Nanobody substitutions against a DUF4878 domain-containing protein

The target was a DUF4878 domain-containing protein from Alcaligenaceae.

Target sequence: MSFGFFLTACGGSSKPYEKTAIEFIEAMYNGQGDKVQKMIYIPAEELKEPGIEEMVKGKMAAAAHDAKKQADQYGGLKNVTVLESSHDESGKRADVRLALAFKNGPEGSREERVDLIKDGSTWKVNLD

Starting nanobody, numbered sequentially along the chain: EVQLVESGGGLVQAGGSLRLSCVASGITIENQALAWYRQPPGNERDWVATIYQPYAYYADSVKGRFTVSRDNAKNTLYLQMNSLEPEDTATYYCWDYDARIWGQGTLVTVSS

Predicted starting complex, target first:
């Protein structure tokens, strides 16, 4: 039997906002605060205020540090799997639900939800 | 009611040191993102330093000279200013990013 479908190397399995959500969670649970802070959506109005990026840096550094500590209790993050995702009618907002597995963790998985906004051509994480 | 009150400003000679305090009431500062800003005479308000948990960040113009810190037991934010220069002359304000409140400011004048 030949399916001949190239396995339909279809883009459906590589949605940009799903990739961003996975990358964000991986960076978070690996303690990569610098990477995480660059992925955060900051409204243009707020970007005008000096010091806002540094505030986001501080909060993301703290969050990533704590997430890594949680992961390290179970030997570190093993993988992240998309459970479901959706986007709004405009295609500019998305929601991704993910399952996290840890190397030495309990048999159950941890779930995370990531809200995303398309900022120009790039997907960013919305913390609201 | 939530308040931030700065103190410790004054006149100091270039090369000198000064410590500013910002006492908070009506909120607990421990989990707040807090900052110092300054407004030089006739200019816009500039960011000086931010502290969140153990992480602190500084404007390039003050790195190595200024240190932001906090004392959670006293609910107080500090700014230690060393090697002061005339360009540091400004009204200094504390800011709480989470509560979105400013203090009233304390004037620092650095004489040449």
């Amino acid at each position: 039997m030949s399916f001949g479908f190239f396995l339909t190397a279809c883009g459906g399995s590589s949605k940009p906002y799903e990739k961003t959500a996975i990358e964000f969670i991986e960076a978070m649970y690996n303690g990569q605060g610098d990477k995480v802070q660059k992925m955060i959506y900051i409204p243009a109005e707020e970007l005008k205020e000096p010091g806002i990026e540094e505030m986001v840096k501080g909060k993301m550094a703290a969050a990533a540090h704590d997430a890594k500590k949680q992961a390290d209790q179970y030997g570190g993050l093993k993988n992240v799997t998309v459970l479901e995702s959706s986007h709004d009618e405009s295609g500019k907002r998305a929601d991704v639900r993910l399952a996290l597995a840890f190397k030495n963790g309990p048999e159950g998985s941890r779930e995370e939800r990531v809200d995303l906004i398309k900022d120009g051509s790039t997907w960013k994480v919305n913390l609201d | 009611e939530v308040q931030l009150v700065e103190s410790g400003g004054g006149l100091v000679q270039a090369g000198g040191s000064l410590r500013l305090s910002c006492v908070a009431s009506g909120i607990t500062i421990e989990n707040q993102a807090l900052a110092w800003y300054r407004q030089p005479p006739g200019n816009e308000r500039d960011w000086v330093a931010t502290i969140y948990q153990p992480y602190a960040y500084y404007a390039d113009s003050v790195k190595g000279r200024f240190t932001v810190s906090r004392d959670n037991a006293k609910n107080t934010l500090y700014l230690q200013m060393n090697s002061l220069e005339p360009e540091d002359t400004a009204t200094y304000y504390c800011w709480d990013y989470d509560a979105r409140i400013w203090g009233q400011g304390t004037l620092v004048t650095v004489s040449s």

All structures and effects on binding described here were predicted by computer, and none was measured.

The first mutant combined the binder substitutions Ala56Pro in CDR2 and Tyr97Phe in CDR3. Ala56 had no stable target contact, while Tyr97 lay against the target's Ile52 and Met55 and hydrogen-bonded to the backbone of Gly51. This variant was predicted to engage the target less strongly than the starting design did, and it could not be placed reliably. Proline may have strained CDR2, or the missing hydroxyl may have mattered.

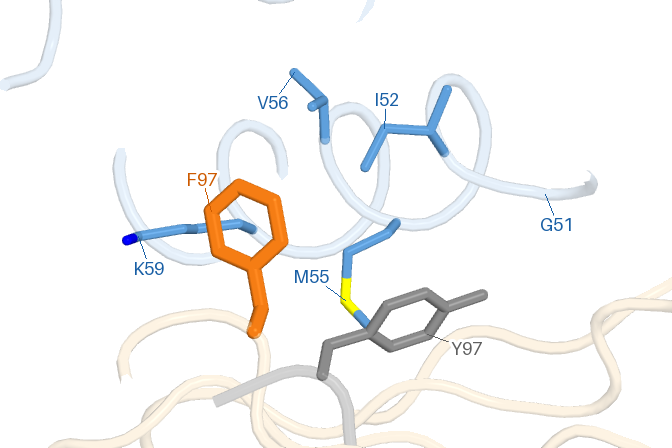
Tyr97Phe near target Gly51, Ile52 and Met55, with the old side chain gray, the new one orange and target residues blue. Each close-up shows one of several predicted models, with close polar atoms joined by dashes; only those that persist from model to model count as bonds in the text.

The next mutant paired Tyr55Thr in CDR2 with Arg100Tyr in CDR3. Tyr55 covered the target's Ala61 and Ala62, and Arg100 only grazed its Glu46. The predicted outcome for engagement was a large loss, with no dependable binding arrangement. Alanines leave a flat surface that a ring can cover, and threonine was perhaps too short, although Arg100Tyr may have contributed.

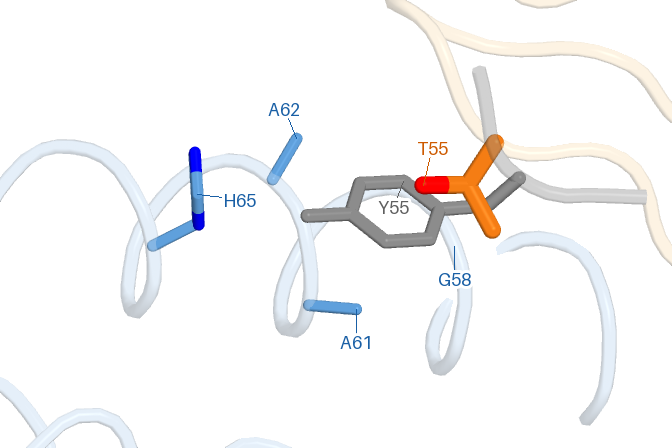
Tyr55Thr beside target Ala61 and Ala62.

Tyr55Met alone replaced the same ring over the target's alanines. After this substitution, the binder was expected to bind much more loosely, and its position was again uncertain. Methionine is hydrophobic but flexible, which suggested that this patch needed a flat, rigid partner.

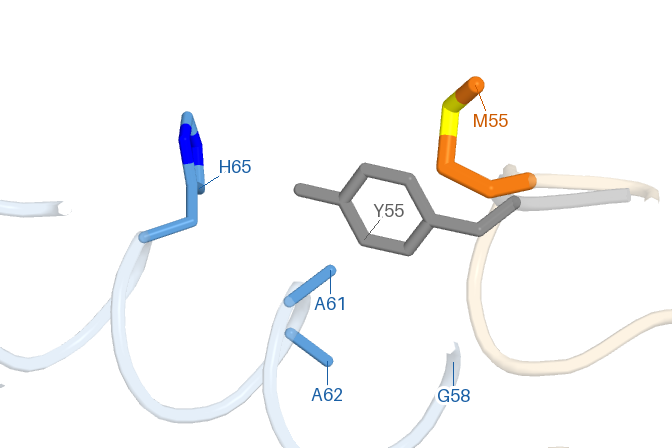
Tyr55Met, laid onto the earlier design's pose, near target Ala61 and Ala62.

Tyr52Phe removed the hydroxyl from a CDR2 ring that rested on the target's Gly58, Lys59 and Ala62. On this prediction, it would make binding weaker. No trustworthy pose emerged, and the original contacts did not explain the loss.

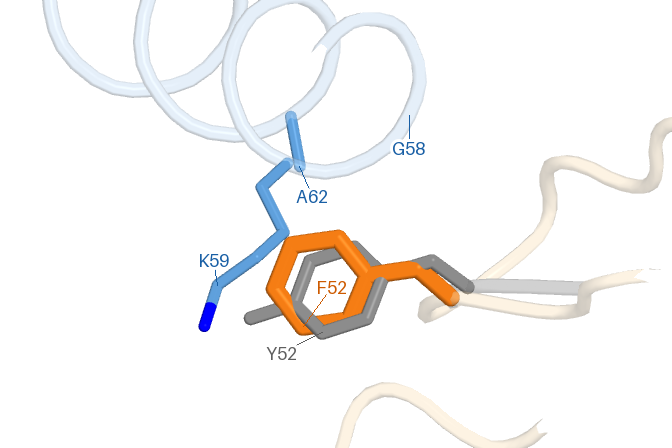
Tyr52Phe beside target Gly58, Lys59 and Ala62.

Glu30Ser and Asn31Asp in CDR1 came together with Tyr57Arg in CDR2. Only Tyr57 had lasting contacts, with the target's Glu54, Lys57 and Gly58. The variant engaged the target less strongly in the model than the running best, still the starting design, and had no well-defined pose. Arginine may have been repelled by Lys57 or covered Gly58 poorly, but its effect was not isolated.

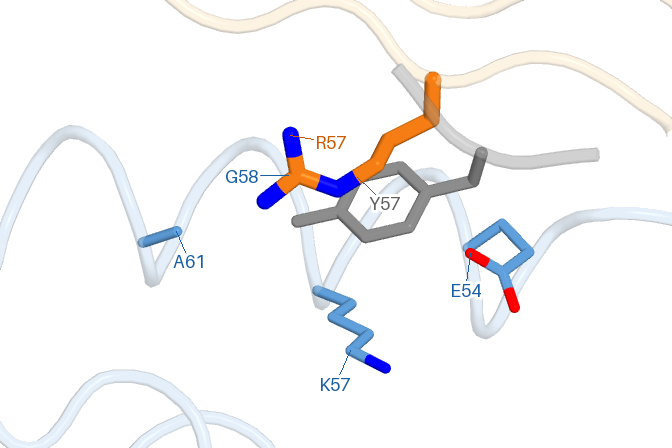
Tyr57Arg near target Glu54, Lys57 and Gly58.

Tyr52Val and Tyr55Phe altered both CDR2 rings over the target's helical stretch from Gly58 to Ala62. The computed outcome was an improvement, and this mutant became the running best. Val52 retained Gly58 and Lys59, while Phe55 kept both alanines and added His65. The binder's Ala33 now reached Lys59 and its Trp95 reached Ile52 and Met55, although Tyr57 lost Glu54 and Tyr97 lost its hydrogen bond. The smaller valine may have let the binder settle closer, but the credit belonged to the pair.

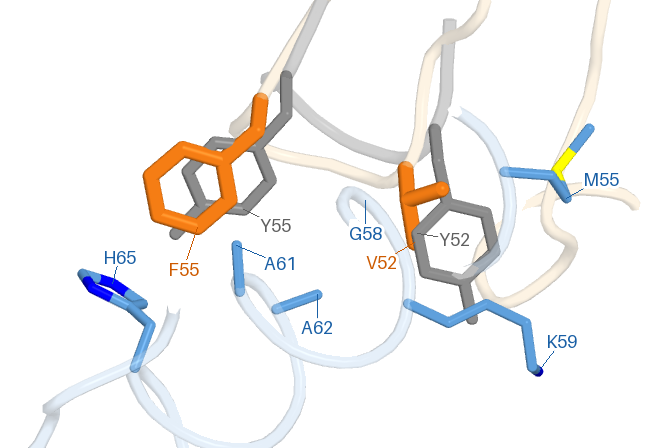
Tyr52Val and Tyr55Phe against target Gly58, Lys59, Ala61, Ala62 and His65.

Ala35Leu in CDR1 was then tried with Tyr97Ser. Ala35 just brushed the target's Met55, and Tyr97 now touched its Ile52, Met55 and Lys59. After these substitutions, the binder was expected to bind far more loosely, and the model could not position it with confidence. Serine probably left a hydrophobic patch uncovered, and leucine may have crowded Met55.

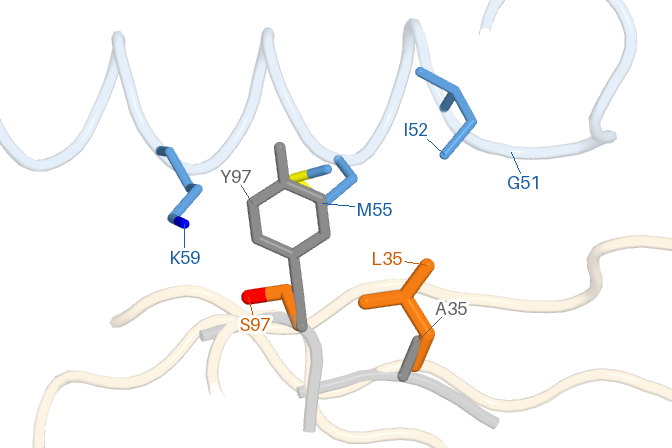
Tyr97Ser and Ala35Leu around target Ile52, Met55 and Lys59.

Phe55Ile and Tyr57Val exchanged two rings for branched side chains. Phe55 had covered the target's Ala61, Ala62 and His65, and Tyr57 its Lys57 and Gly58. On this prediction, the pair would make binding much weaker. The pose was unresolved, but branched groups plausibly could not spread over such shallow surfaces.

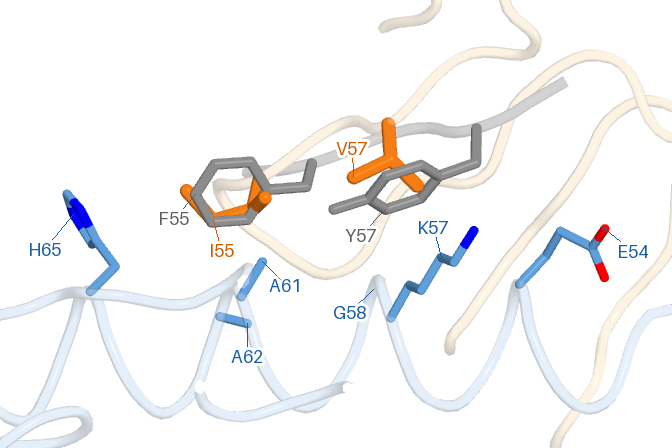
Phe55Ile and Tyr57Val near target Lys57, Gly58, Ala61, Ala62 and His65.

Pro54Gln changed a CDR2 residue that made only glancing contact with the target's His65. This variant was predicted to engage the target more strongly than the running best did, and it took over that role. Gln54 hydrogen-bonded to His65, and the binder's neighbouring Gln53 gained contact with Ala62 and a hydrogen bond to Asp66. The amide suited this polar edge, and removing proline may also have freed the loop to reposition Gln53.

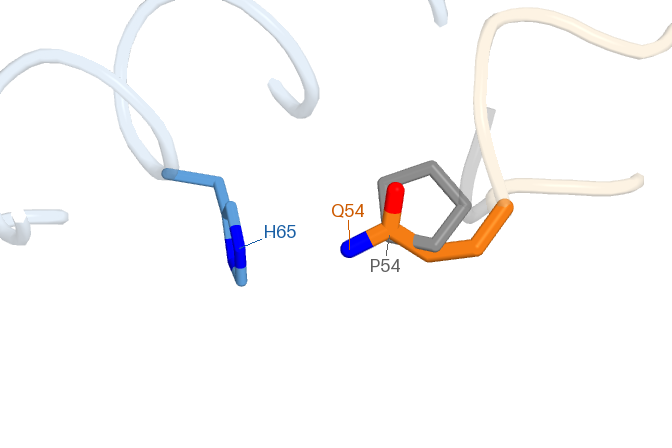
Pro54Gln beside target His65.

The following mutant carried Glu30Ser, Tyr97Phe and Ala99Asn. Tyr97 lay against the target's Met55 and Lys59, while Glu30 and the CDR3 residue Ala99 had no persistent contacts. The predicted outcome was essentially no change, so the running best stood. Phe97 kept the same partners, and Ser30 and Asn99 found none. The hydroxyl at 97 appeared dispensable in this background.

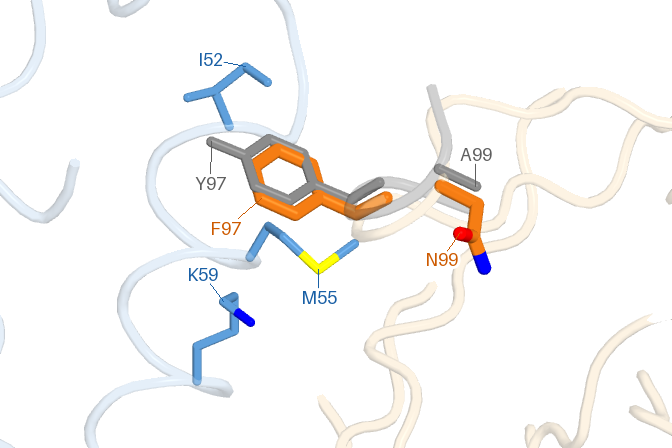
Tyr97Phe and Ala99Asn, with target Ile52, Met55 and Lys59.

Tyr97Phe was also combined with Thr50Val in CDR2 and Arg100Lys. Thr50 touched the target's Met55, Tyr97 touched Met55 and Lys59, and Arg100 had no steady partner. After these substitutions, the binder was predicted to bind tighter, and all three entered the running best. Val50 contacted Glu54 as well as Met55, and Phe97 traded Lys59 for Ile52. Lys100 stayed clear of the target, and the binder's Ala33 lost contact with Met55. A less polar pocket around the methionine was a plausible cause, though no substitution was tested alone.

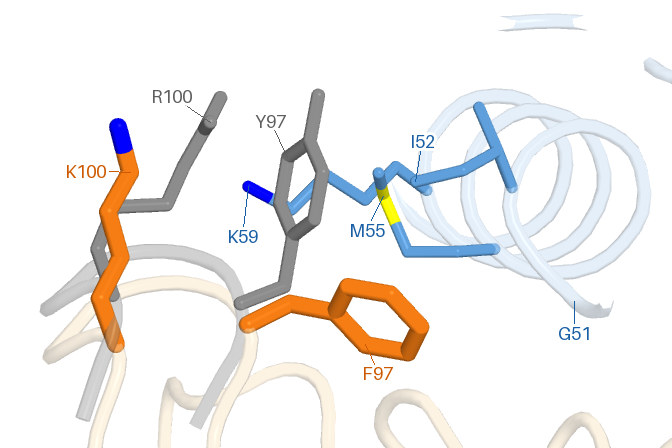
Tyr97Phe and Arg100Lys, with target Ile52, Met55 and Lys59.

Val52Ser put a small polar group where valine met the target's Gly58 and Lys59. On this prediction, it would make binding much weaker. Ser52 kept only Gly58, and the binder's Phe97 lost Ile52, though Ala33 regained Met55. Valine's methyl groups had probably been covering the nonpolar stem of Lys59.

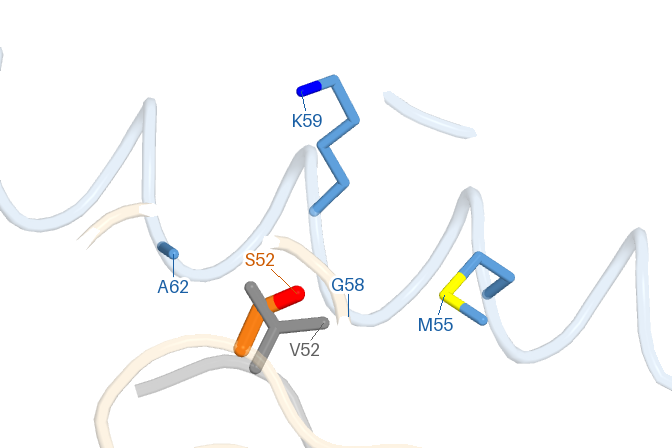
Val52Ser near target Gly58 and Lys59.

Phe55Arg placed a charge where the ring covered the target's Ala61, Ala62 and His65. The variant engaged the target far less strongly in the model than the running best did. Arg55 retained only Ala61, both hydrogen bonds from the binder's Gln53 and Gln54 disappeared, and Ala33 lost Lys59. The ring therefore seemed to steady the surrounding loop as well as cover the alanines.

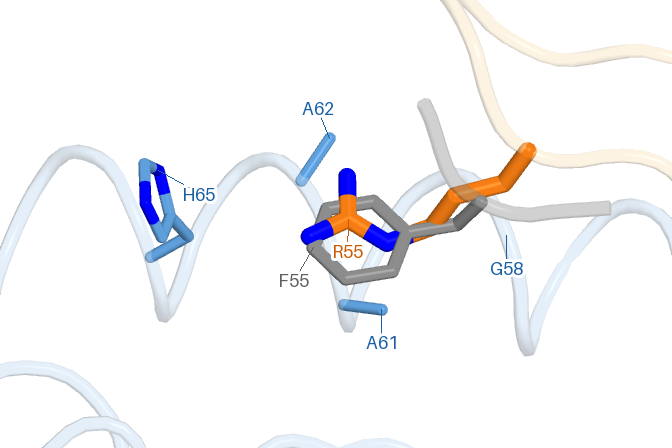
Phe55Arg near target Ala61, Ala62 and His65.

Val50Ala and Gln53Gly shortened two CDR2 residues. Val50 touched the target's Glu54 and Met55, while Gln53 lay on Ala62 and hydrogen-bonded to Asp66. The computed outcome was a large loss. Ala50 kept only Met55, Gly53 scarcely reached Ala62, and the binder's Tyr57 lost Glu54. New contacts from Ala35 to Met55 and from Phe97 to Lys59 apparently could not offset the missing bulk and hydrogen bond, whose separate costs remained unknown.

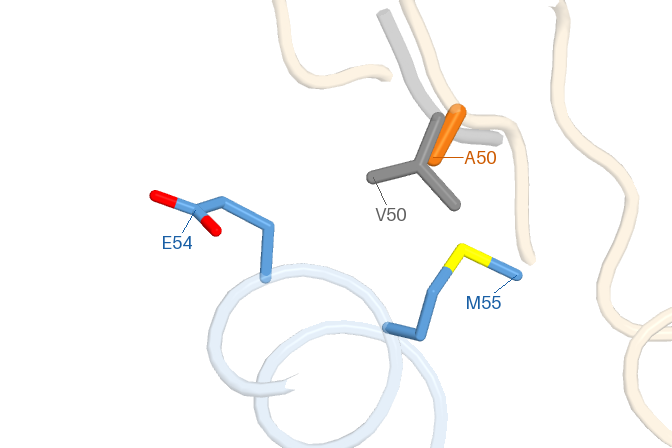
Val50Ala beside target Glu54 and Met55.

Phe55Ile was paired with Phe97Ile, replacing the ring over the target's Ala61, Ala62 and His65 and the ring against its Ile52 and Met55. After these substitutions, the binder was expected to bind far more loosely, with no reliable pose. Either could have been responsible, but every mutant lacking an aromatic ring at 55 or 97 had fared much worse.

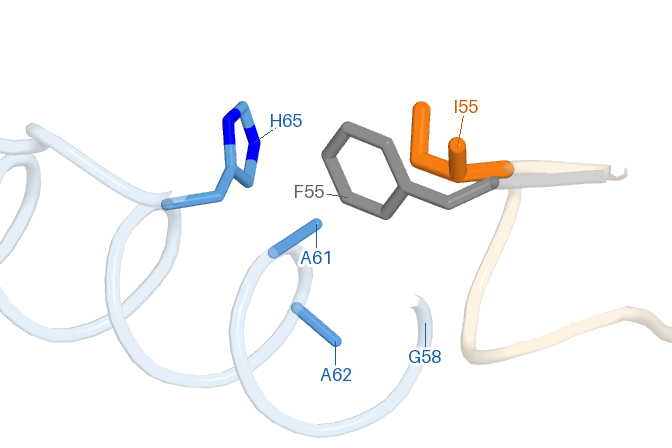
Phe55Ile, laid onto the earlier design's pose, near target Ala61, Ala62 and His65.

Val52Ala trimmed the side chain resting on the target's Gly58 and Lys59. On this prediction, it would make binding much weaker. Like serine, Ala52 held only Gly58, although the binder's Ala35 gained Met55 and Phe97 gained Lys59. Since alanine is nonpolar, insufficient size was the likelier problem in both cases.

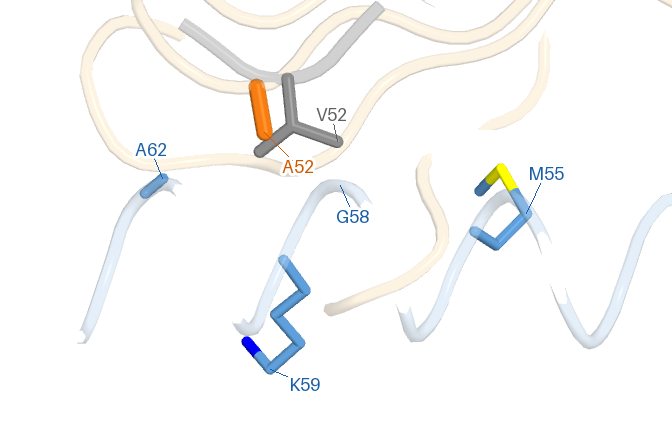
Val52Ala near target Gly58 and Lys59.

The best design overall carried Thr50Val, Tyr52Val, Pro54Gln, Tyr55Phe, Tyr97Phe and Arg100Lys. It was predicted to bind far better than the start, with a confidently modelled interface.

Final sequence: EVQLVESGGGLVQAGGSLRLSCVASGITIENQALAWYRQPPGNERDWVAVIVQQFAYYADSVKGRFTVSRDNAKNTLYLQMNSLEPEDTATYYCWDFDAKIWGQGTLVTVSS

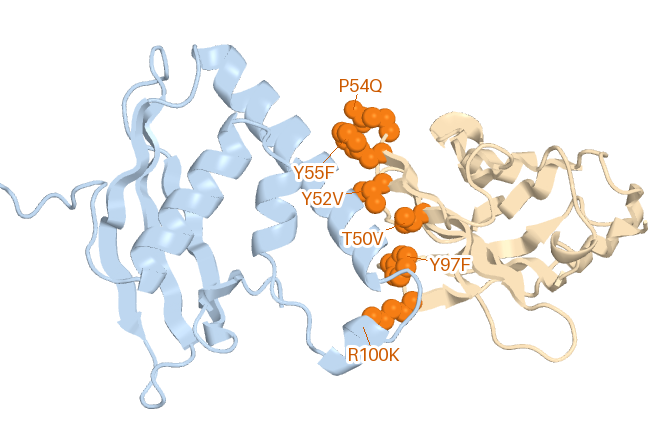
The final complex, with the target pale blue, the binder pale orange and side chains that differ from the start as orange spheres.

The predictions favored a binder that covered the target's helical surface with closely fitting nonpolar groups. They favored aromatic rings at binder position 55 over Ala61, Ala62 and His65, at 57 over Glu54, Lys57 and Gly58, and at 97 against Ile52 and Met55. Valine suited binder position 52, against Gly58 and Lys59, and appeared to suit 50, against Glu54 and Met55. At the polar edge, the binder's Gln53 and Gln54 supplied hydrogen bonds to Asp66 and His65.

Other binder contacts were never varied: framework Tyr37 and Trp47 lay on the target's loop at Pro50, with Tyr37 hydrogen-bonding to its backbone, while Ala33 touched Lys59 and Asp98 formed a salt bridge with it. The predictions disfavored replacing the binder's rings at 55, 57 and 97 with non-aromatic side chains, shortening 50 and 53 together, and giving 52 either phenylalanine or anything smaller than valine.